Minibinder variants against endoribonuclease YbeY

The surface covered by this 68-residue minibinder spanned a helix, part of a β-sheet and an adjoining loop of the endoribonuclease YbeY from Gammaproteobacteria. All structures were computer models of the two proteins together, and every binding outcome was predicted from them rather than measured.

Target sequence: MNAPLVDRQVAIEAVDLPSQAELEAWVAAVLARHDVDPASELTVRLVDEAESRTLNRDYRGRDRPTNVLSFPFESPPGVELALLGDLVICHPVVVREAREQDKSPAAHYAHMVVHGTLHLLGYDHLEDDEAEAMEALEREILAGLGINDPYRADTRDATGPDTEDKRADA

Starting binder sequence: NPPRKSPVVVITRLDHGGEPIYLAELRIEDDGRVFTAAYVRKTAAEAEARARDLAARYGITEVEIIHR

Structure prediction before any mutation:
């Protein structure tokens, strides 16, 4: 079996949650780009804003809900990872962001899972160079899944001040 | 690193207005290798079971569990 082992945990009553098959496909697309066990294990927990806020506060020191939190399993250098960690995804935030960006919930979920899985693999975007490399890889993976470039949607207002705000944050 | 350190899991109950959740923070040392994890489960029992499963995958049978 070459499929990732995704533990799908549903802690919210809602429609339009990603299916087991969708989560497996999105994670597999990330793992296929890396020298890791394609049957690597991770958990995807789907939560409401209250749980997201509590976890973000207690684990990250930020008292607000967020779209995805990554809880990596950190192995020593040189040890092959078969266990990636946990993703906690806040469904109401994902749906709201999808609507704001004129994309389907499924497309935005795919971006969140790809982004979170890259974090579990050790990618970061604290520096401008790291952010550009990570975003380029995300675009490539999502394109292979048939999903439009999420970062081009963010530049739809490139002639307005909103685009400058994002550049200033980098 | 000598194997005299037992793996430790700290399980913290977090209240958020609904049913509580349990944040587990685990550190396993085995033959100079260190494995760390943090994860969330909806019961303390599930958080404990996950810790024991993780340790067992690396052949570690003793896990110290601290509830907070």
């Amino acid at each position: 079996m070459n499929a990732p082992l995704v533990d799908r945990q549903v802690a919210i009553e809602a429609v339009d949650l990603p299916s087991q098959a969708e989560l497996e496909a999105w994670v597999a697309a990330v793992l296929a780009r890396h020298d890791v066990d394609p049957a690597s294990e991770l958990t995807v927990r789907l939560v409401d804003e209250a749980e997201s806020r509590t976890l973000n506060r207690d684990y990250r020191g930020r008292d607000r809900p967020t779209n995805v939190l990554s809880f990596p399993f950190e192995s020593p250098p040189g040890v092959e990872l078969a266990l990636l960690g946990d993703l906690v995804i806040c469904h109401p935030v994902v749906v709201r962001e999808a609507r704001e960006q004129d994309k389907s919930p499924a497309a935005h979920y795919a971006h969140m899972v790809v982004h979170g899985t890259l974090h579990l693999l050790g990618y970061d975007h604290l520096e401008d160079d790291e952010a550009e490399a990570m975003e380029a890889l995300e675009r490539e993976i999502l394109a292979g899944l048939g999903i439009n470039d999420p970062y081009r949607a963010d530049t739809r207002d490139a002639t307005g001040p909103d685009t400058e705000d994002k550049r200033a944050d980098a | 690193n000598p194997p005299r350190k037992s793996p430790v899991v700290v399980i913290t109950r977090l209240d958020h207005g609904g049913e509580p959740i349990y944040l587990a923070e685990l550190r396993i040392e085995d033959d100079g290798r260190v494995f760390t994890a943090a994860y969330v489960r909806k019961t303390a029992a599930e958080a404990e079971a996950r810790a024991r499963d993780l340790a067992a995958r690396y052949g570690i049978t003793e896990v110290e569990i601290i509830h907070r």

At the start, the binder's third strand ran alongside target Phe73 to Pro76, its first two strands rested on the target helix carrying Glu51 and Thr54, and its own helix reached target Glu41 and Phe73. Each variant carried substitutions in the binder and was made from, and compared with, the best design so far.

The substitution p.Arg41Tyr was predicted to impair binding severely. Arg41, in the binder's third strand, had formed a salt bridge with target Asp86, and with tyrosine the binder could not be placed reliably. Loss of the charge pair was a likely cause.

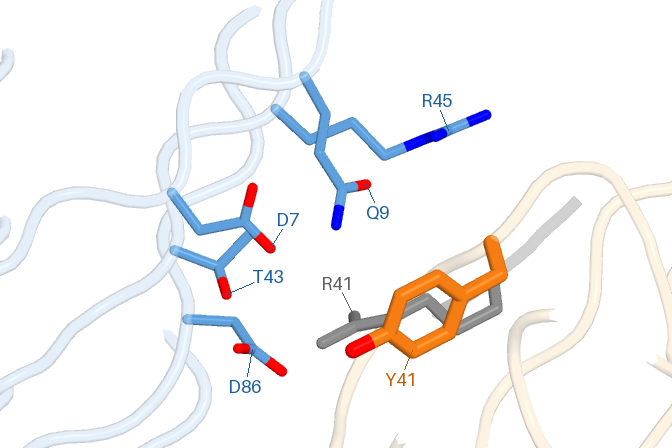
The p.Arg41Tyr site, with the old side chain gray, the new one orange, and target Asp7, Gln9, Thr43, Arg45 and Asp86 blue. Throughout, dashed lines are the polar contacts of just the one model drawn; the text follows the consensus of the predictions, so the two can differ.

With p.His16Lys, the design was far less likely to bind, by the model. This first-strand histidine had rested against target Ala50, Glu51 and Thr54. No dependable complex emerged with lysine, whose long, charged side chain may have fitted poorly despite the nearby glutamate.

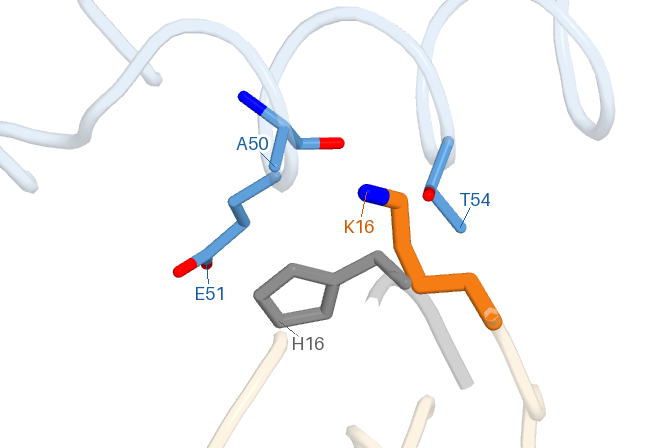
The p.His16Lys site beside target Ala50, Glu51 and Thr54.

A large loss of binding was predicted for p.Thr36Tyr. Binder Thr36, in the third strand, had paired backbone to backbone with target Glu74 and made a further hydrogen bond to it. The variant's placement was uncertain, perhaps because the small, β-branched threonine had supported that pairing.

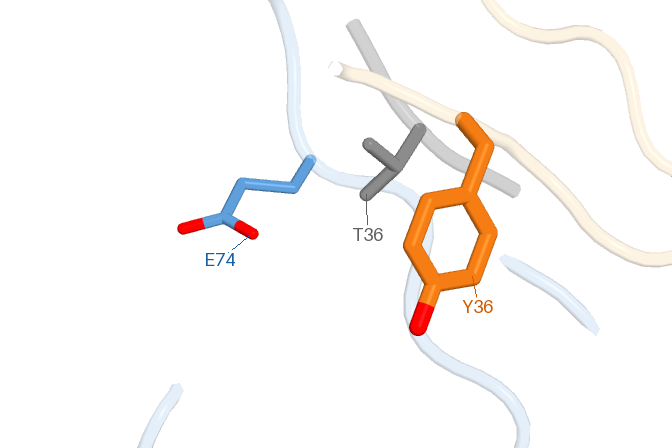
The p.Thr36Tyr site with target Glu74.

The p.Tyr39Ile variant was much less likely to bind, by the model. The third-strand tyrosine had only grazed target Phe71 and Asp86, yet isoleucine left no convincing bound arrangement. Such light contacts did not explain the loss.

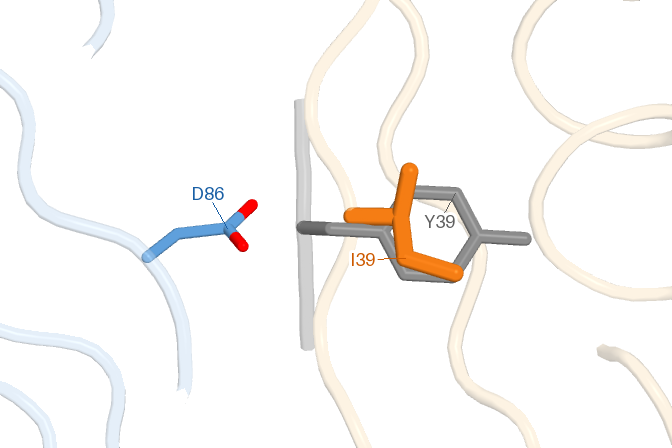
Close-up of p.Tyr39Ile with target Asp86.

The model predicted that p.Thr36Met would greatly impair binding. The threonine's hydrogen bonds to target Glu74 gave way to an ill-defined complex. Since a flexible chain fared as poorly as a ring, threonine's compact shape probably mattered.

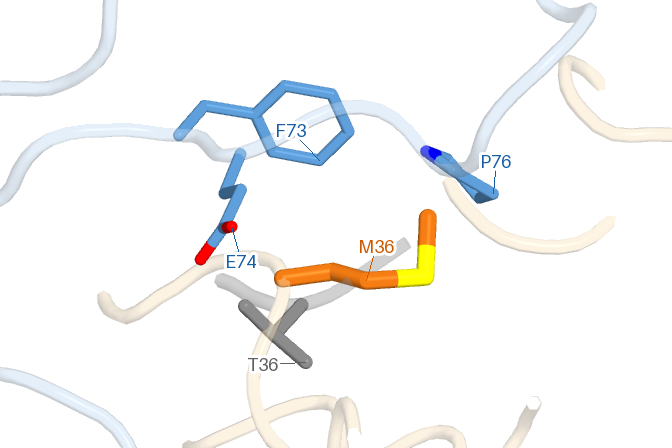
The p.Thr36Met site with target Phe73, Glu74 and Pro76.

The substitution p.Tyr58Phe was predicted to improve binding greatly and was carried forward. Both rings, projecting from the binder's helix, lay against target Phe73. Elsewhere, binder Phe35 gained contact with target Leu81, while binder Thr36 kept only its backbone pairing with target Glu74. Removing the hydroxyl plausibly suited this hydrophobic patch, since burying a polar group without a partner is costly.

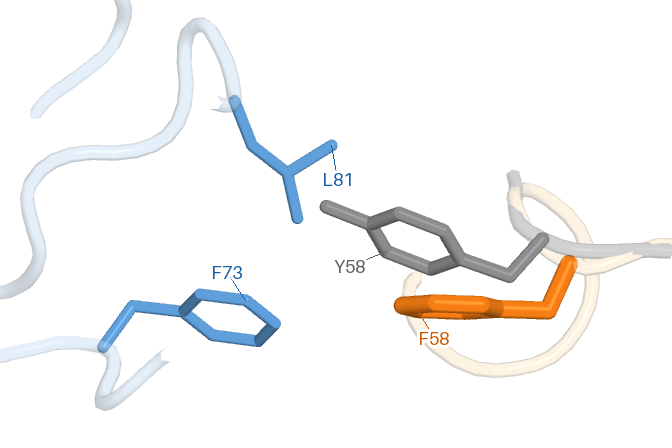
Close-up of p.Tyr58Phe with target Phe73 and Leu81.

Predicted binding was essentially unchanged by p.Glu19Arg, which was not retained. Neither side chain at this second-strand position made lasting contact with the target, consistent with the charge reversal having little effect.

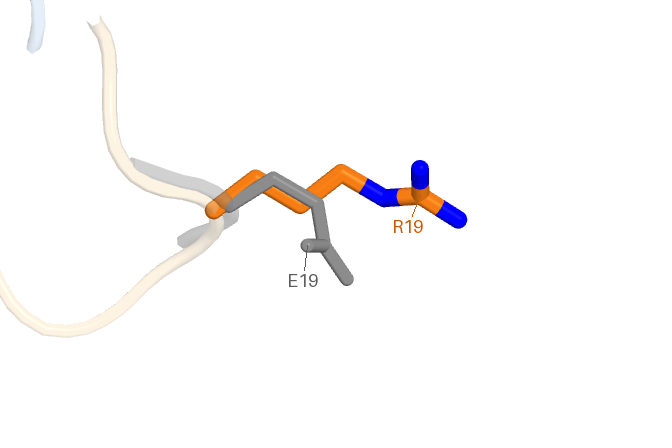
The p.Glu19Arg site, with no target residue near enough to draw.

Together, p.Phe35Trp, p.Ala37Ile and p.Arg50Tyr were predicted to impair binding severely. In the binder's third strand, Phe35 had nestled among target Phe73, Ser75, Pro76, Val79 and Leu81, and Ala37 had met target Phe73. Arg50, on the binder's helix, had formed a salt bridge with target Glu41. The variant had no trustworthy position on the target. Crowding or the lost charge might have been responsible, but the effects could not be separated.

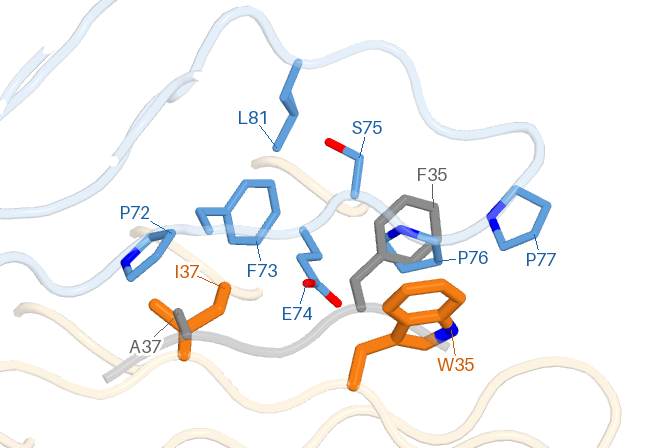
The p.Phe35Trp and p.Ala37Ile sites with target Pro72 through Pro77 and Leu81.

By the model, p.Lys42Leu made binding far less likely. Binder Lys42, in the loop after the third strand, had only brushed target Arg45, and the leucine variant could not be positioned with confidence. That faint contact did not account for the loss, though the site may favor a polar residue.

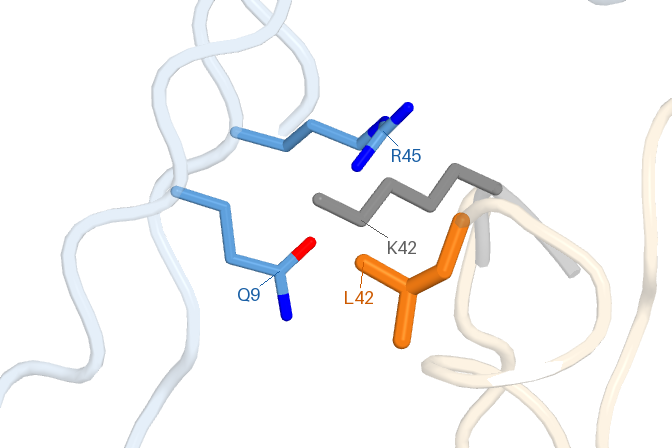
Close-up of p.Lys42Leu with target Gln9 and Arg45.

The p.Arg41Met substitution was predicted to impair binding sharply. It removed the salt bridge to target Asp86, and the modeled complex became unreliable. Methionine is long and flexible but uncharged, so this result and the tyrosine one both suggested a need for arginine's charged tip.

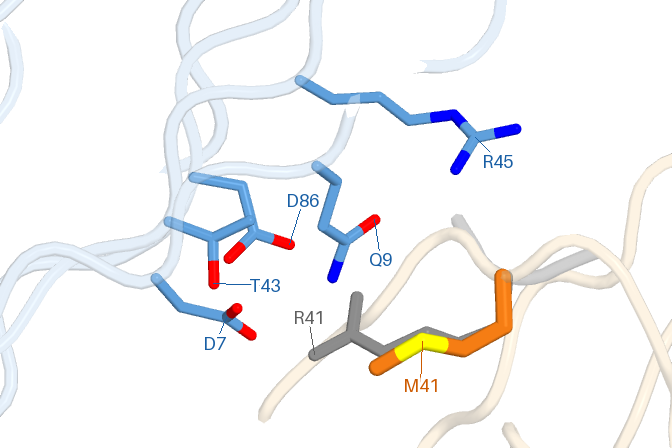
The p.Arg41Met site among target Asp7, Gln9, Thr43, Arg45 and Asp86.

With p.Phe35Ile, the design was much less likely to bind, by the model. The binder's ring had reached from target Phe73 across the loop to Leu81, whereas isoleucine yielded no settled arrangement. A shorter, β-branched side chain may have fitted that surface poorly despite being hydrophobic.

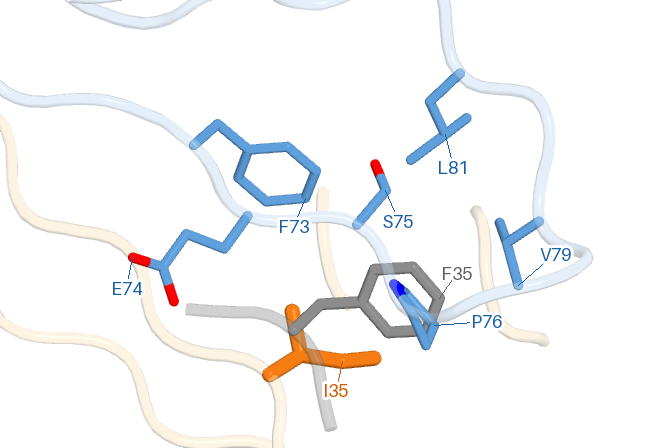
The p.Phe35Ile site with target Phe73 through Pro76, Val79 and Leu81.

By the model, p.Lys42Asp made binding more likely, and it joined p.Tyr58Phe in the best design so far. Where lysine had skimmed the like-charged target Arg45, aspartate formed a salt bridge. The new pairing probably explained the gain, since merely removing the positive charge with leucine had been harmful.

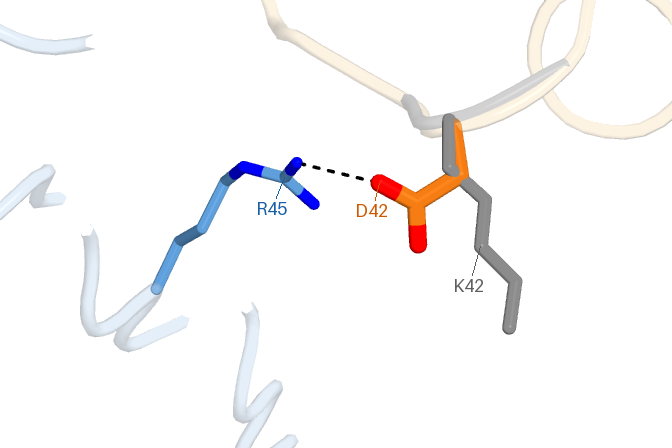
Close-up of p.Lys42Asp with target Arg45.

The combination of p.Pro7Ala, p.His16Ala and p.Glu19Arg was predicted to improve binding, and all three were kept. Binder position 7, in the first strand, had no persistent target contact before or after. Binder Ala16 touched target Glu51 but gave up histidine's contacts with Ala50 and Thr54, while binder Asp15 gained a backbone hydrogen bond to target Thr54. Binder Arg19 formed salt bridges with target Asp48 and Glu51, despite lying near the positive target Arg45. Since p.Glu19Arg alone had been neutral in an earlier design, the smaller Ala16 or the acquired Asp42 may have helped it engage, but no single substitution could be credited.

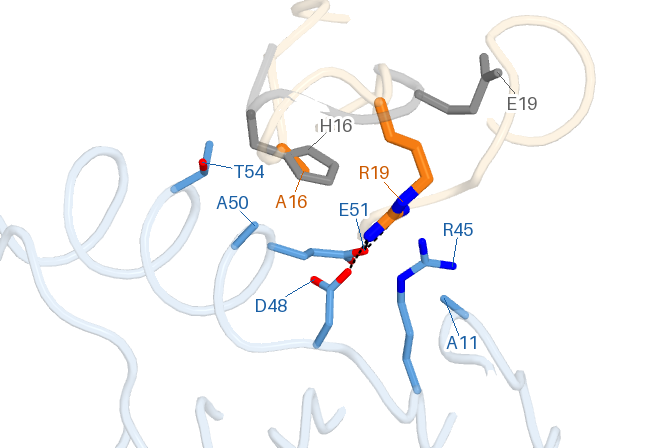
The p.His16Ala and p.Glu19Arg sites with target Ala11, Arg45, Asp48, Ala50, Glu51 and Thr54.

The p.Phe35Arg variant was about as likely to bind as the best design so far, by the model, and was not kept. Arginine preserved contact with target Phe73 and Ser75 but lost Pro76, Val79 and Leu81. Its long stem and flat tip may have replaced the ring better than isoleucine did, although the surrounding design had also changed.

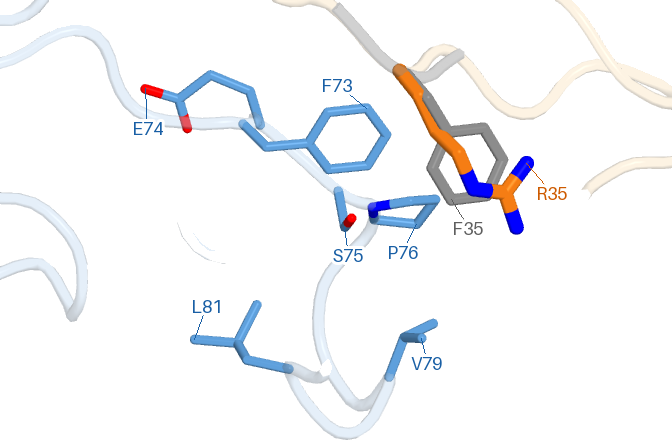
Close-up of p.Phe35Arg with target Phe73 through Pro76, Val79 and Leu81.

Little change in binding was predicted for p.Val34Asn, which was also left out. Both residues at this third-strand position made only glancing contact with target Glu74, Ser75 and Pro76, so the side chain probably contributed little.

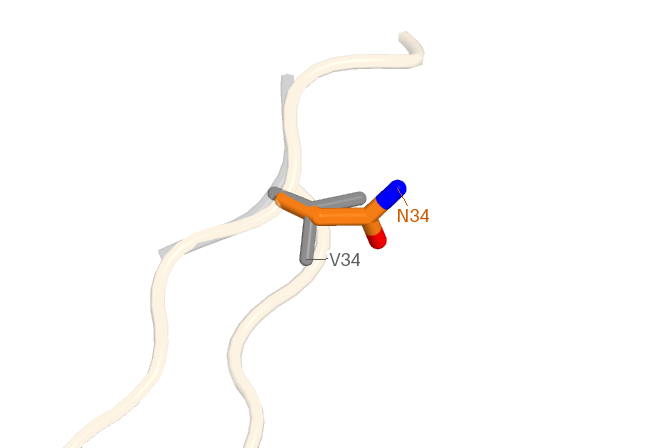
The p.Val34Asn site, with no target residue within drawing range.

Combining p.Phe35Val, p.Ala38Gly and p.Arg50Met was predicted to impair binding, and none was retained. Binder Val35 held only target Phe73 and Ser75. In the third strand, binder Ala38 had sat against target Tyr59 and Phe71, whereas glycine scarcely reached Phe71. Binder Met50 traded the salt bridge with target Glu41 for a faint contact with Leu83. These losses apparently outweighed new packing between binder Leu54 and target Phe73, though their individual shares were unknown.

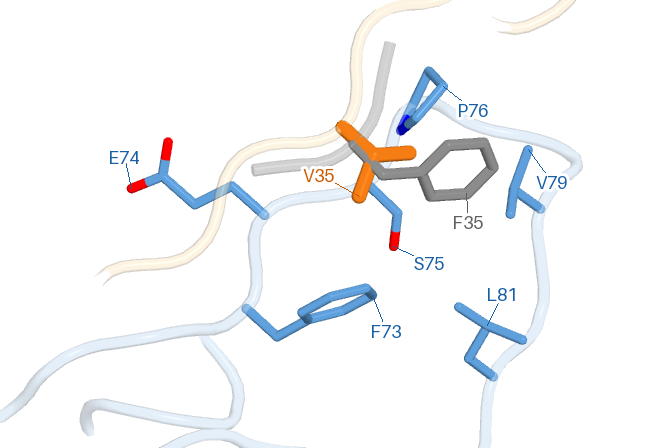
The p.Phe35Val site with target Phe73 through Pro76, Val79 and Leu81.

The best design overall carried p.Pro7Ala, p.His16Ala, p.Glu19Arg, p.Lys42Asp and p.Tyr58Phe. By the model, it was far more likely to bind than the start, and its interface was predicted with confidence.

Final binder sequence: NPPRKSAVVVITRLDAGGRPIYLAELRIEDDGRVFTAAYVRDTAAEAEARARDLAARFGITEVEIIHR

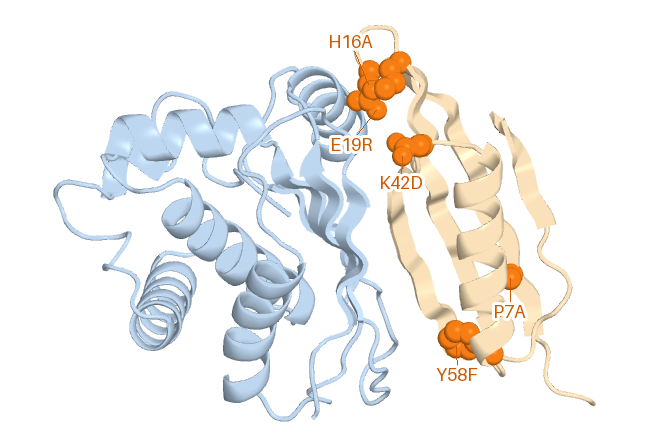
The whole final complex, with the target pale blue, the binder pale orange and side chains that differ from the start as orange spheres.

The predictions favored a binder that met target Phe73 with nonpolar side chains, above all phenylalanine rather than tyrosine at binder position 58. Binder Phe35 covered the adjoining target loop most fully, although arginine was tolerated. They also favored threonine at binder position 36, paired through its backbone with target Glu74, and complementary charges, with binder Arg41 facing target Asp86 and binder Asp42 facing target Arg45. Binder Ala16 and Arg19, by the target's acidic Asp48 and Glu51, were favored as a set with Ala7. Binder Arg50 and Arg57 paired with target Glu41, but neither was tested alone.

On the binder, the predictions argued against uncharged replacements at 41, large side chains at 36, lysine at 16, leucine at 42, and isoleucine at 35 or 39. They also disfavored both combinations that resized side chains facing the target's aromatic patch while removing binder Arg50.